A helical minibinder against a bacterial DUF481 protein

The starting design was a 63-residue minibinder that laid its second and third helices across the strands of its target, a bacterial DUF481 domain-containing protein. The structures and binding effects described here are computed, not measured, and may be mistaken.

Target sequence: MSRYAINRRIAFIFLLLGTSEALASVVNIEDQRNDQTLGASITASGGIDGSKGTTTRRNVNVDLRIDYNSARWKRFVIASGAYRTKNDESFVDKRFYHLRAMRDISGTVSGEGFYQRSEDPYRLSKQRSLVGIGFRIAPRPDWRLGASLMHEVQHSTERTEEKALRANLYAHFRRDVAENIDFLATAYVQPRLDGSIRDHLATIQSSLQFTVNQWLVINVSVEYDHDETPPRSASRDELSWGTDFSLRF

Starting binder: MSIFEIAEEDVREILEDDSLSTIQKLIAIQIVINTAVEKGFDDPEGARRFFRSLYRNLRRHFP

Folding the sequences together gives this model.
């Protein structure tokens, strides 16, 4: 049996075991921050997520982003939904909302605050809400680093409310690799601070962004997710990939 | 014929299909890209050529 065939089956098993019903998710919003236009702007995106190998599962997602930027303030709202089709049994109604504001403190340092809510009816943790405050640093043109404190509230199927204090650490890298093609990479680590710091969530996402014209962008991405303390029978690790279109109005 | 060469032809056929709206063309092309990446995972040079061609064709068709 070839190494390739073995790797595909292992990836397929991870995807089946790591179906979204069991994992807490870290959502990457950093790739969407590449719009520096002053004033208001609207971006609509749609994409398809797939798994490596022989899986038949597909997720269709739709995102709407509204930016309102001034010289010192960058603000945005994201609303997202995902729809799943699996063997003619249809639909998962995943929802994601994110509000963030950032204000420049100096030439390279900004303060930021955010609110986030995600809902996934197939997770043991059906709802996750975050409120956070922190800093974002631009040490080089290609890099953004951030650190924040977050209050997390999760609700399970049984209406059990679980609260946590987490750090959120992120690094974002962006560089032109060819004309109108950018490479992006983002990493997040979210350790729990009011418990074991080894209880953490991590995400690494890499993407290629193809700017077709002033209103159309195509993204192709690969994502690795890690949950150090996953729910029972769930995998700690998940590898996935996807593509999307973004339309700017 | 490689998976990415098939995908390139499929993109051209979609773009030339006047019965499809712009949004329908973009959705169909998304499916072609997704299938090609899934099946051509181990051919990075084929992928590079495909995405260059895709960019060129989309820019020509949607100026």
């Amino acid at each position: 049996m070839s190494r390739y065939a073995i790797n595909r089956r292992i990836a397929f098993i991870f995807l089946l075991l790591g179906t979204s019903e069991a994992l807490a998710s870290v959502v990457n919003i950093e790739d969407q921050r590449n719009d520096q236009t002053l004033g208001a702007s609207i971006t609509a995106s749609g994409g398809i997520d797939g798994s490596k190998g022989t899986t038949t599962r597909r997720n269709v997602n739709v995102d709407l982003r509204i930016d309102y930027n001034s010289a010192r303030w960058k603000r945005f709202v994201i609303a997202s939904g995902a729809y799943r089709t699996k063997n003619d049994e249809s639909f998962v109604d995943k929802r994601f909302y994110h509000l963030r504001a950032m204000r420049d403190i100096s030439g390279t340092v900004s303060g930021e605050g955010f609110y986030q809510r995600s809902e996934d009816p197939y997770r043991l943790s059906k709802q996750r809400s975050l409120v956070g405050i922190g800093f974002r640093i631009a040490p080089r043109p290609d890099w953004r680093l951030g650190a924040s404190l977050m209050h997390e509230v999760q609700h399970s199927t049984e209406r059990t409310e679980e609260k946590a204090l987490r750090a959120n650490l992120y690094a974002h890298f962006r560089r032109d690799v060819a004309e109108n093609i950018d490479f992006l990479a983002t990493a997040y680590v979210q350790p729990r601070l009011d418990g074991s710091i080894r209880d953490h969530l991590a995400t690494i996402q890499s993407s290629l962004q193809f700017t077709v014209n002033q209103w159309l962008v195509i993204n192709v991405s690969v994502e690795y997710d890690h949950d150090e303390t996953p729910p029972r029978s769930a995998s700690r690790d998940e590898l996935s990939w996807g593509t999307d279109f973004s339309l700017r109005f | 014929m490689s998976i990415f060469e098939i995908a390139e032809e499929d993109v051209r056929e979609i773009l030339e299909d006047d019965s499809l709206s712009t949004i329908q063309k973009l959705i169909a092309i998304q499916i072609v890209i997704n299938t090609a990446v899934e099946k051509g995972f181990d051919d990075p040079e084929g992928a590079r050529r495909f995405f260059r061609s895709l960019y060129r064709n989309l820019r020509r068709h949607f100026p």

On the binder's second helix, Leu26 rested against target Leu216 and Phe245, and Gln30 hydrogen-bonded to target Thr243. Binder Ile33 also touched that threonine, Asn34 met target Ile48, and Val37 and Glu38 lay against target Trp241. On the third helix, Phe51 and Leu58 covered target Phe210, Val220 and Val212, while Tyr55 and Arg59 hydrogen-bonded to target Asn180 and the Val212 backbone, respectively. Every edit below was made to the binder and compared with the running best, initially this design.

The first design, p.Gln30Tyr + p.Val37Phe, greatly reduced predicted binding. Gln30 had lain along target Thr243, Asp244 and Phe245, and Val37 against target Trp241. Two aromatic rings may have been too bulky for that helix face, but the variant had no reliable pose in which to check.

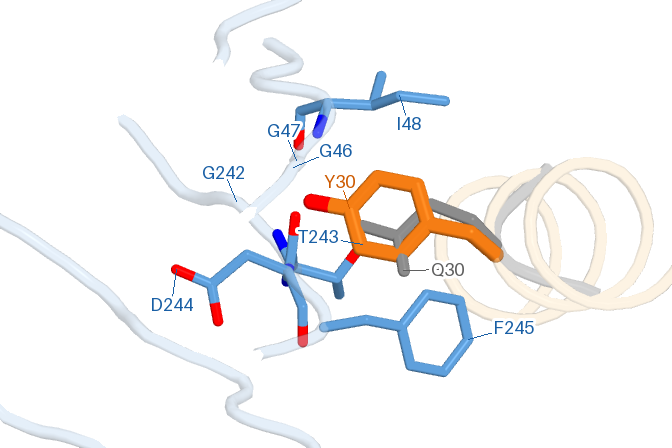
Binder p.Gln30Tyr near target Thr243, Asp244 and Phe245, with the old side chain gray, the new one orange and target residues blue. Each close-up shows one of several predicted models, with close polar atoms joined by dashes; some don't hold up in repeat predictions, and the text doesn't count them.

Predicted binding was reduced by p.Leu26Met + p.Arg59Lys. These edits put a more flexible chain where leucine had met target Leu216 and Phe245, and a shorter cation where arginine had reached the target's Val212 backbone. Both preserved the general chemistry, yet the binder's placement became uncertain, and neither can be blamed alone.

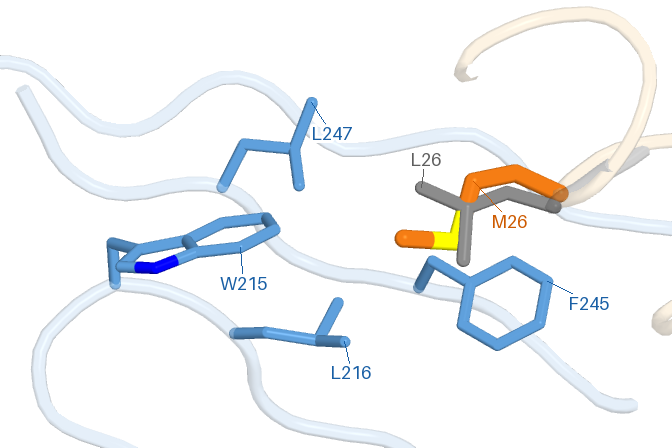
Binder p.Leu26Met near target Leu216 and Phe245.

With p.Tyr55Lys, predicted binding was unchanged. Tyrosine had touched and hydrogen-bonded to target Asn180, whereas lysine leaned on target Ile181. The ring and its hydrogen bond therefore seemed dispensable, or at least replaceable by a nonpolar contact. The starting design remained the running best.

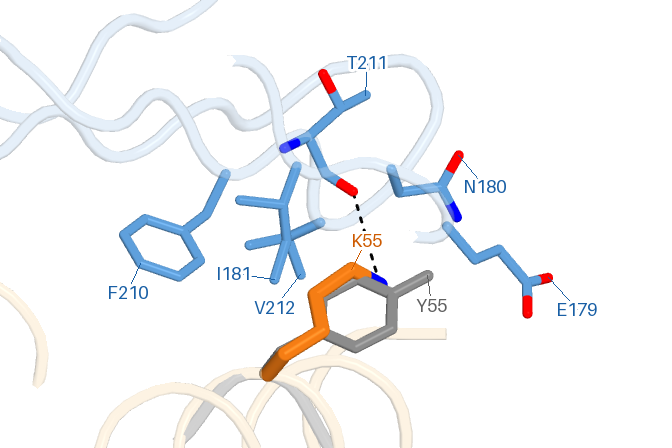
Binder p.Tyr55Lys near target Asn180 and Ile181.

The pair p.Val37Ala + p.Pro63Val reduced predicted binding. Alanine offered less surface than the valine that had touched target Trp241, while the terminal proline had only grazed target Asn213 and Trp215. Lost packing against Trp241 is a plausible cause, though no dependable pose emerged to support it.

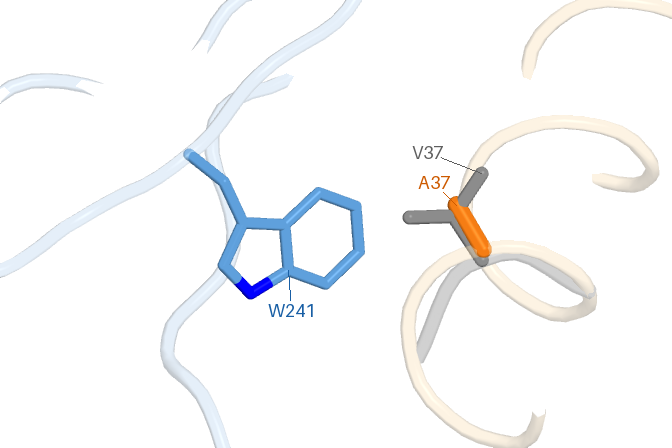
Binder p.Val37Ala near target Trp241.

For p.Leu26Ala + p.Pro63Leu, predicted binding was sharply reduced, and the binder could not be placed with confidence. Alanine's methyl group would struggle to cover target Leu216 and Phe245 as leucine had. That seems likelier to matter than replacing the peripheral proline, although the edits were not separated.

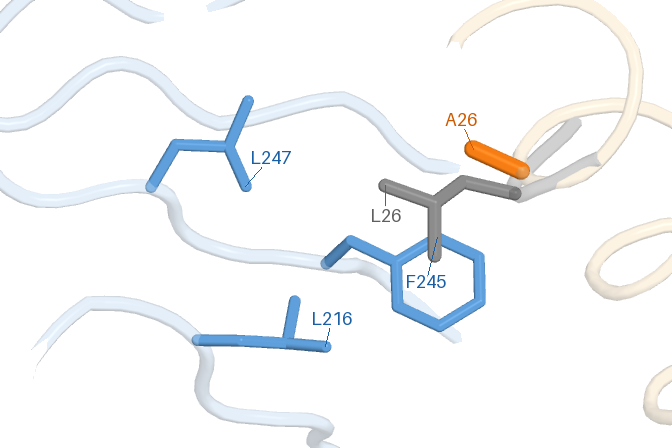
Binder p.Leu26Ala near target Leu216 and Phe245.

The edit p.Ile29Val left predicted binding unchanged. Neither residue made lasting contact with the target, so trimming one carbon from this spot on the second helix apparently cost the interface nothing.

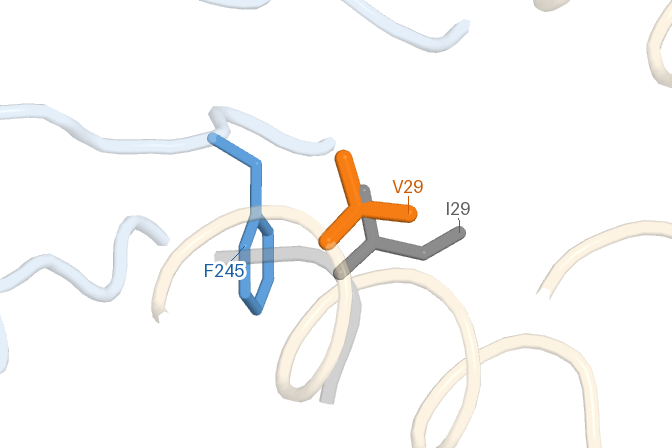
Binder p.Ile29Val with target Phe245.

On its own, p.Arg59Leu reduced predicted binding. Arginine had hydrogen-bonded to the backbone of target Val212, which a leucine side chain cannot do. The new pose was too uncertain to interpret, but the single edit suggested that this end of the third helix benefits from a polar group able to reach the target's backbone.

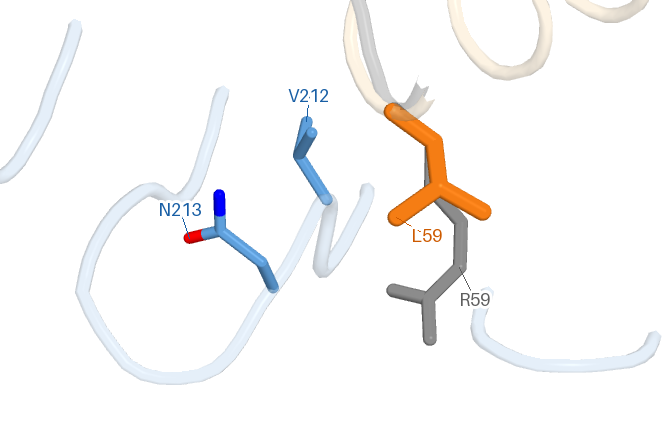
Binder p.Arg59Leu near target Val212 and Asn213.

Predicted binding was greatly improved by p.Gln30Val. Valine gave up glutamine's hydrogen bond to target Thr243 but still lay against Thr243, Asp244 and Phe245. One helical turn away, binder Asn34 gained a hydrogen bond to the Thr243 backbone. A compact side chain may have let the helix settle more snugly onto the strand, with no polar amide to bury. This design became the running best.

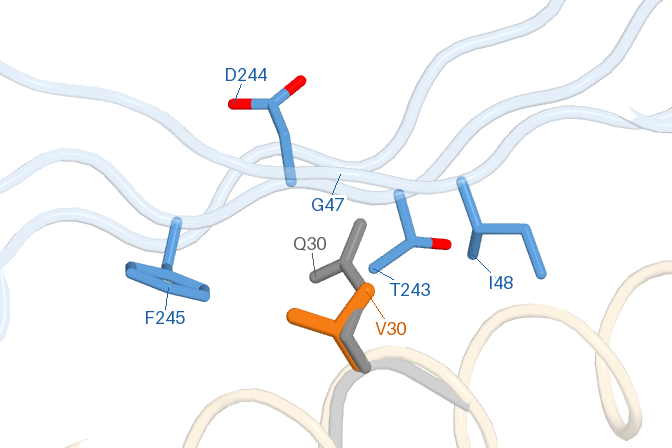
Binder p.Gln30Val near target Thr243, Asp244 and Phe245.

Adding p.Thr22Leu + p.Val30Thr left predicted binding unchanged, and Val30 stayed. Leu22 rested on target Trp215, which threonine had barely reached, while Thr30 kept only Thr243 among valine's target partners, and the pose moved. Threonine's valine-like shape may have been acceptable, or a gain at one site may have offset a loss at the other.

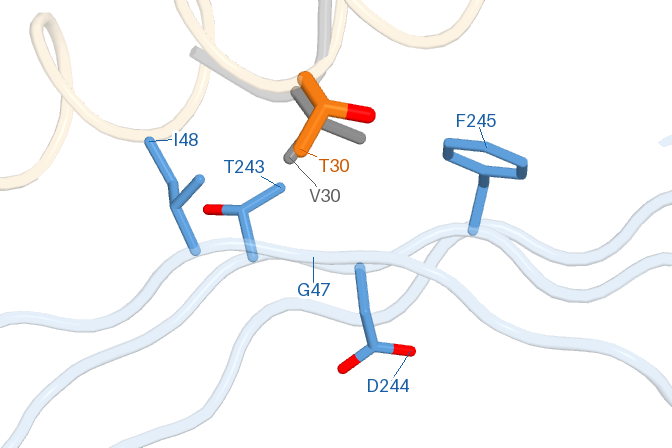
Binder p.Val30Thr near target Thr243, Asp244 and Phe245.

With p.Val30His, predicted binding was greatly reduced. Histidine kept valine's partners, reached target Gly47 and Ile48, and hydrogen-bonded to Thr243 and to the backbones of Ile48 and Thr243. However, binder Asn34 switched its backbone bond from target Thr243 to Ile48, and binder Phe62 lost target Leu216. The larger ring seems to have made its own contacts at the expense of the wider fit.

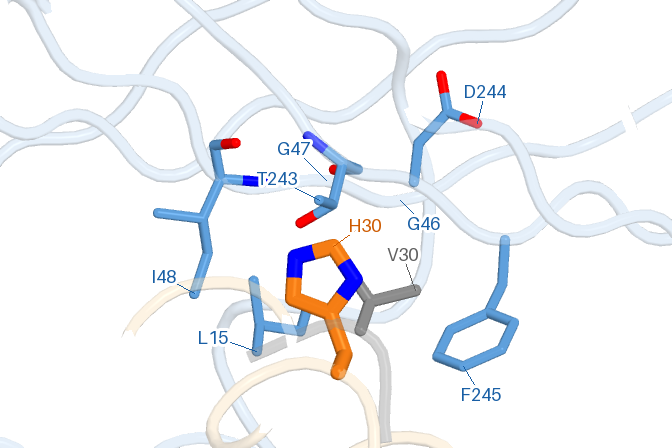
Binder p.Val30His near target Gly47, Ile48 and Thr243.

The combination p.Val30Asn + p.Glu38Met reduced predicted binding. Asn30 hydrogen-bonded to target Thr243 and its backbone but no longer covered Asp244 or Phe245, and binder Asn34 lost its own bond to that backbone. Met38 still touched target Trp241 and Arg58, but being uncharged, it could not keep glutamate's salt bridge to the arginine. Either edit could have been costly.

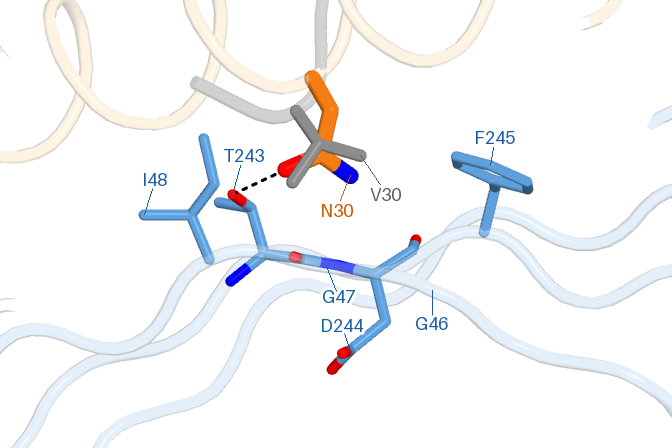
Binder p.Val30Asn near target Thr243, Asp244 and Phe245.

Predicted binding was also reduced with p.Asn34Met + p.Arg59Asn. Methionine spread over target Ile48, Asp49, Trp241 and Gly242 but gave up asparagine's hydrogen bonds to Thr243. Asn59 preserved the bond to the target's Val212 backbone, and binder Glu38 gained one to Trp241. That points tentatively to the polar contact lost at position 34, although shortening Arg59 may have contributed.

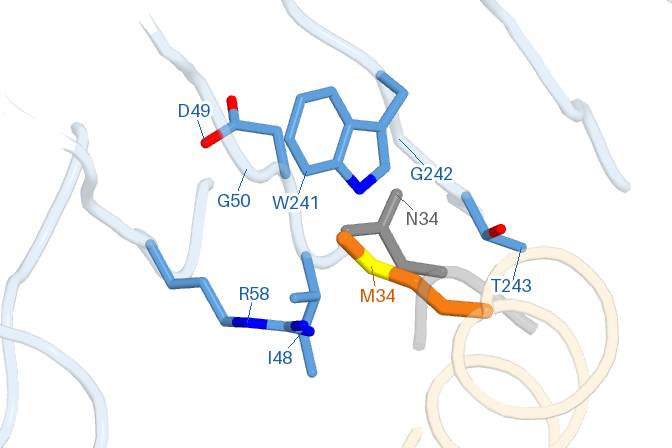
Binder p.Asn34Met near target Ile48, Trp241 and Thr243.

After p.Asn34Thr, predicted binding was unchanged. Threonine still touched target Ile48 and hydrogen-bonded to Thr243, though no longer to its backbone, and binder Ile33 picked up target Val220. A small polar residue thus seemed sufficient, and the backbone bond was not essential. Asn34 stayed in the running best.

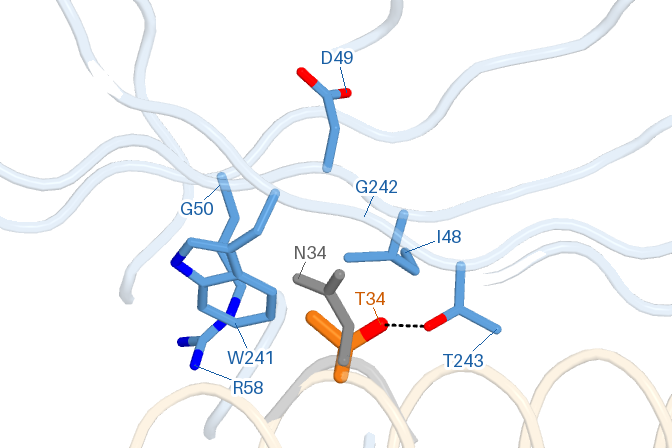
Binder p.Asn34Thr near target Ile48 and Thr243.

On the first helix, p.Glu13Asp left predicted binding unchanged. The edit shortened the side chain while keeping its negative charge, and neither version engaged the target consistently.

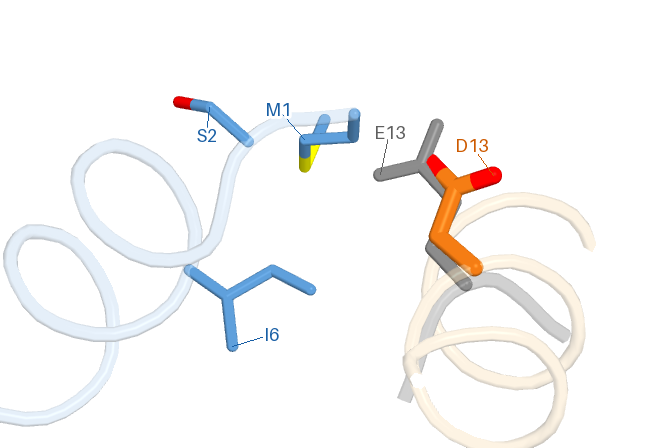
Binder p.Glu13Asp with target Met1, Ser2 and Ile6.

Together, p.Val30Ile + p.Arg59Asp sharply reduced predicted binding. Isoleucine kept valine's partners and added target Gly47, and binder Leu58 gained target Ile218, but binder Asn34 lost its bond to the Thr243 backbone. Asp59 only brushed target Val212. A short carboxylate is a poor substitute for arginine's long hydrogen-bond donor, though extra bulk at position 30 may also have hurt.

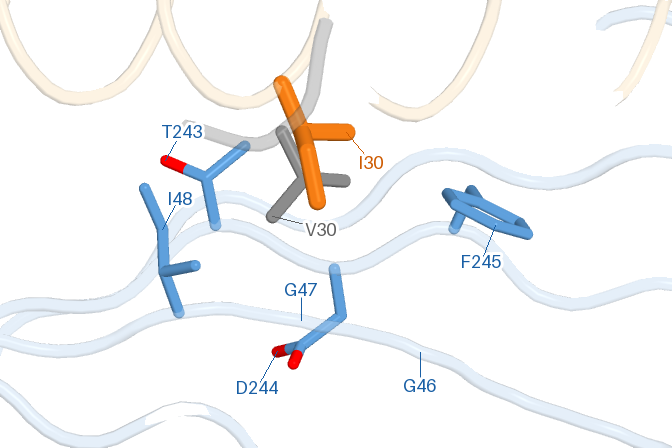
Binder p.Val30Ile near target Gly47, Thr243 and Phe245.

Predicted binding was unchanged by p.Ile27Gln. The pose shifted, but glutamine lay against target Phe245 as isoleucine had, suggesting that this contact did not require a fully nonpolar side chain. Ile27 was retained.

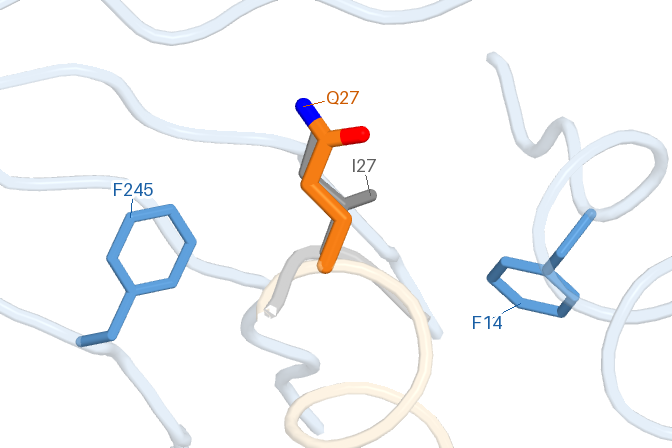
Binder p.Ile27Gln with target Phe14 and Phe245.

The design with p.Ile31Asp + p.Tyr55Ser improved predicted binding and became the running best. Asp31 rested on target Ile48, which isoleucine had scarcely touched. Ser55 lost tyrosine's hydrogen bond to target Asn180, kept Ile181 and added Phe210. As the binder shifted, its Arg59 took up a hydrogen bond to Asn180, its Phe51 reached target Leu208, and its Ile33 reached target Val220. Removing the ring may have made room for this arrangement, but the credit belongs to the pair.

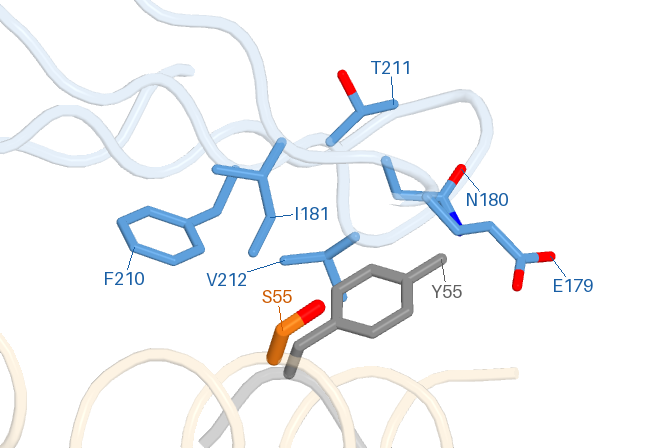
Binder p.Tyr55Ser near target Asn180, Ile181 and Phe210.

With p.Leu20Phe, predicted binding was unchanged. In the loop after the first helix, leucine had just skimmed target Tyr4, whereas phenylalanine lay against Tyr4 and Arg8. The contacts do not explain why the added surface brought no benefit, and Leu20 stayed.

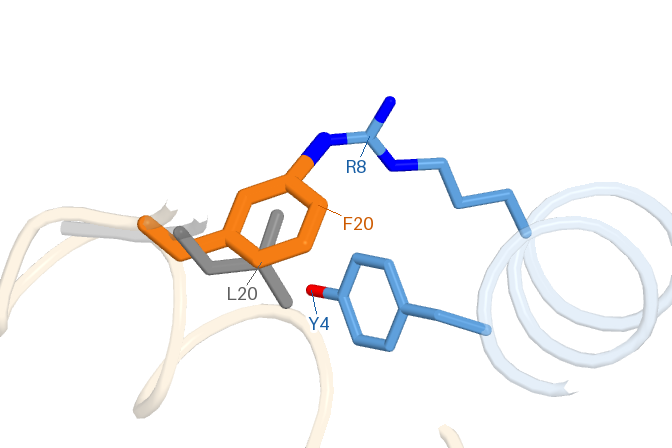
Binder p.Leu20Phe near target Tyr4 and Arg8.

The best design overall carried p.Gln30Val + p.Ile31Asp + p.Tyr55Ser. Its predicted binding was greatly improved over the start, and its interface was modelled with confidence.

Final binder: MSIFEIAEEDVREILEDDSLSTIQKLIAIVDVINTAVEKGFDDPEGARRFFRSLSRNLRRHFP

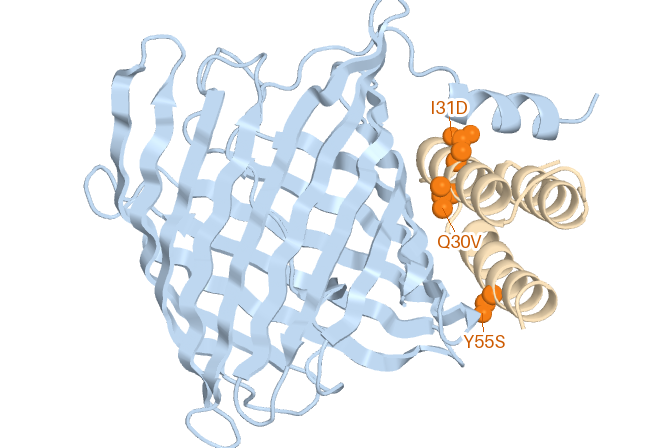
The whole final complex, with the target pale blue, the binder pale orange and the side chains that differ from the start as orange spheres.

For this target, the predictions favor a close fit between the binder's second helix and the strand running from Trp241 to Phe245. The clearest preference was for a compact, branched side chain at binder position 30, where valine far outperformed glutamine and histidine despite their hydrogen bonds. Beside it, position 34 suited a small polar residue, asparagine or threonine, that could bond to target Thr243. Binder Leu26 against target Leu216 and Phe245, Val37, and Glu38 paired with target Arg58 all look worth keeping, though they were changed only alongside other edits.

On the third helix, the predictions favor arginine at position 59, reaching target Asn180 and the backbone of Thr211 and Val212. Position 55 did not need a ring, and serine there did well together with Asp31. Binder Phe51, Leu58 and Phe62 covered the target's nonpolar surface around Phe210, Val212 and Trp215, but were never varied. The things to avoid, as modelled, are bulk at position 30, loss of the hydrogen-bond donor at 59, and probably a purely nonpolar residue at 34 or a much smaller one at 26.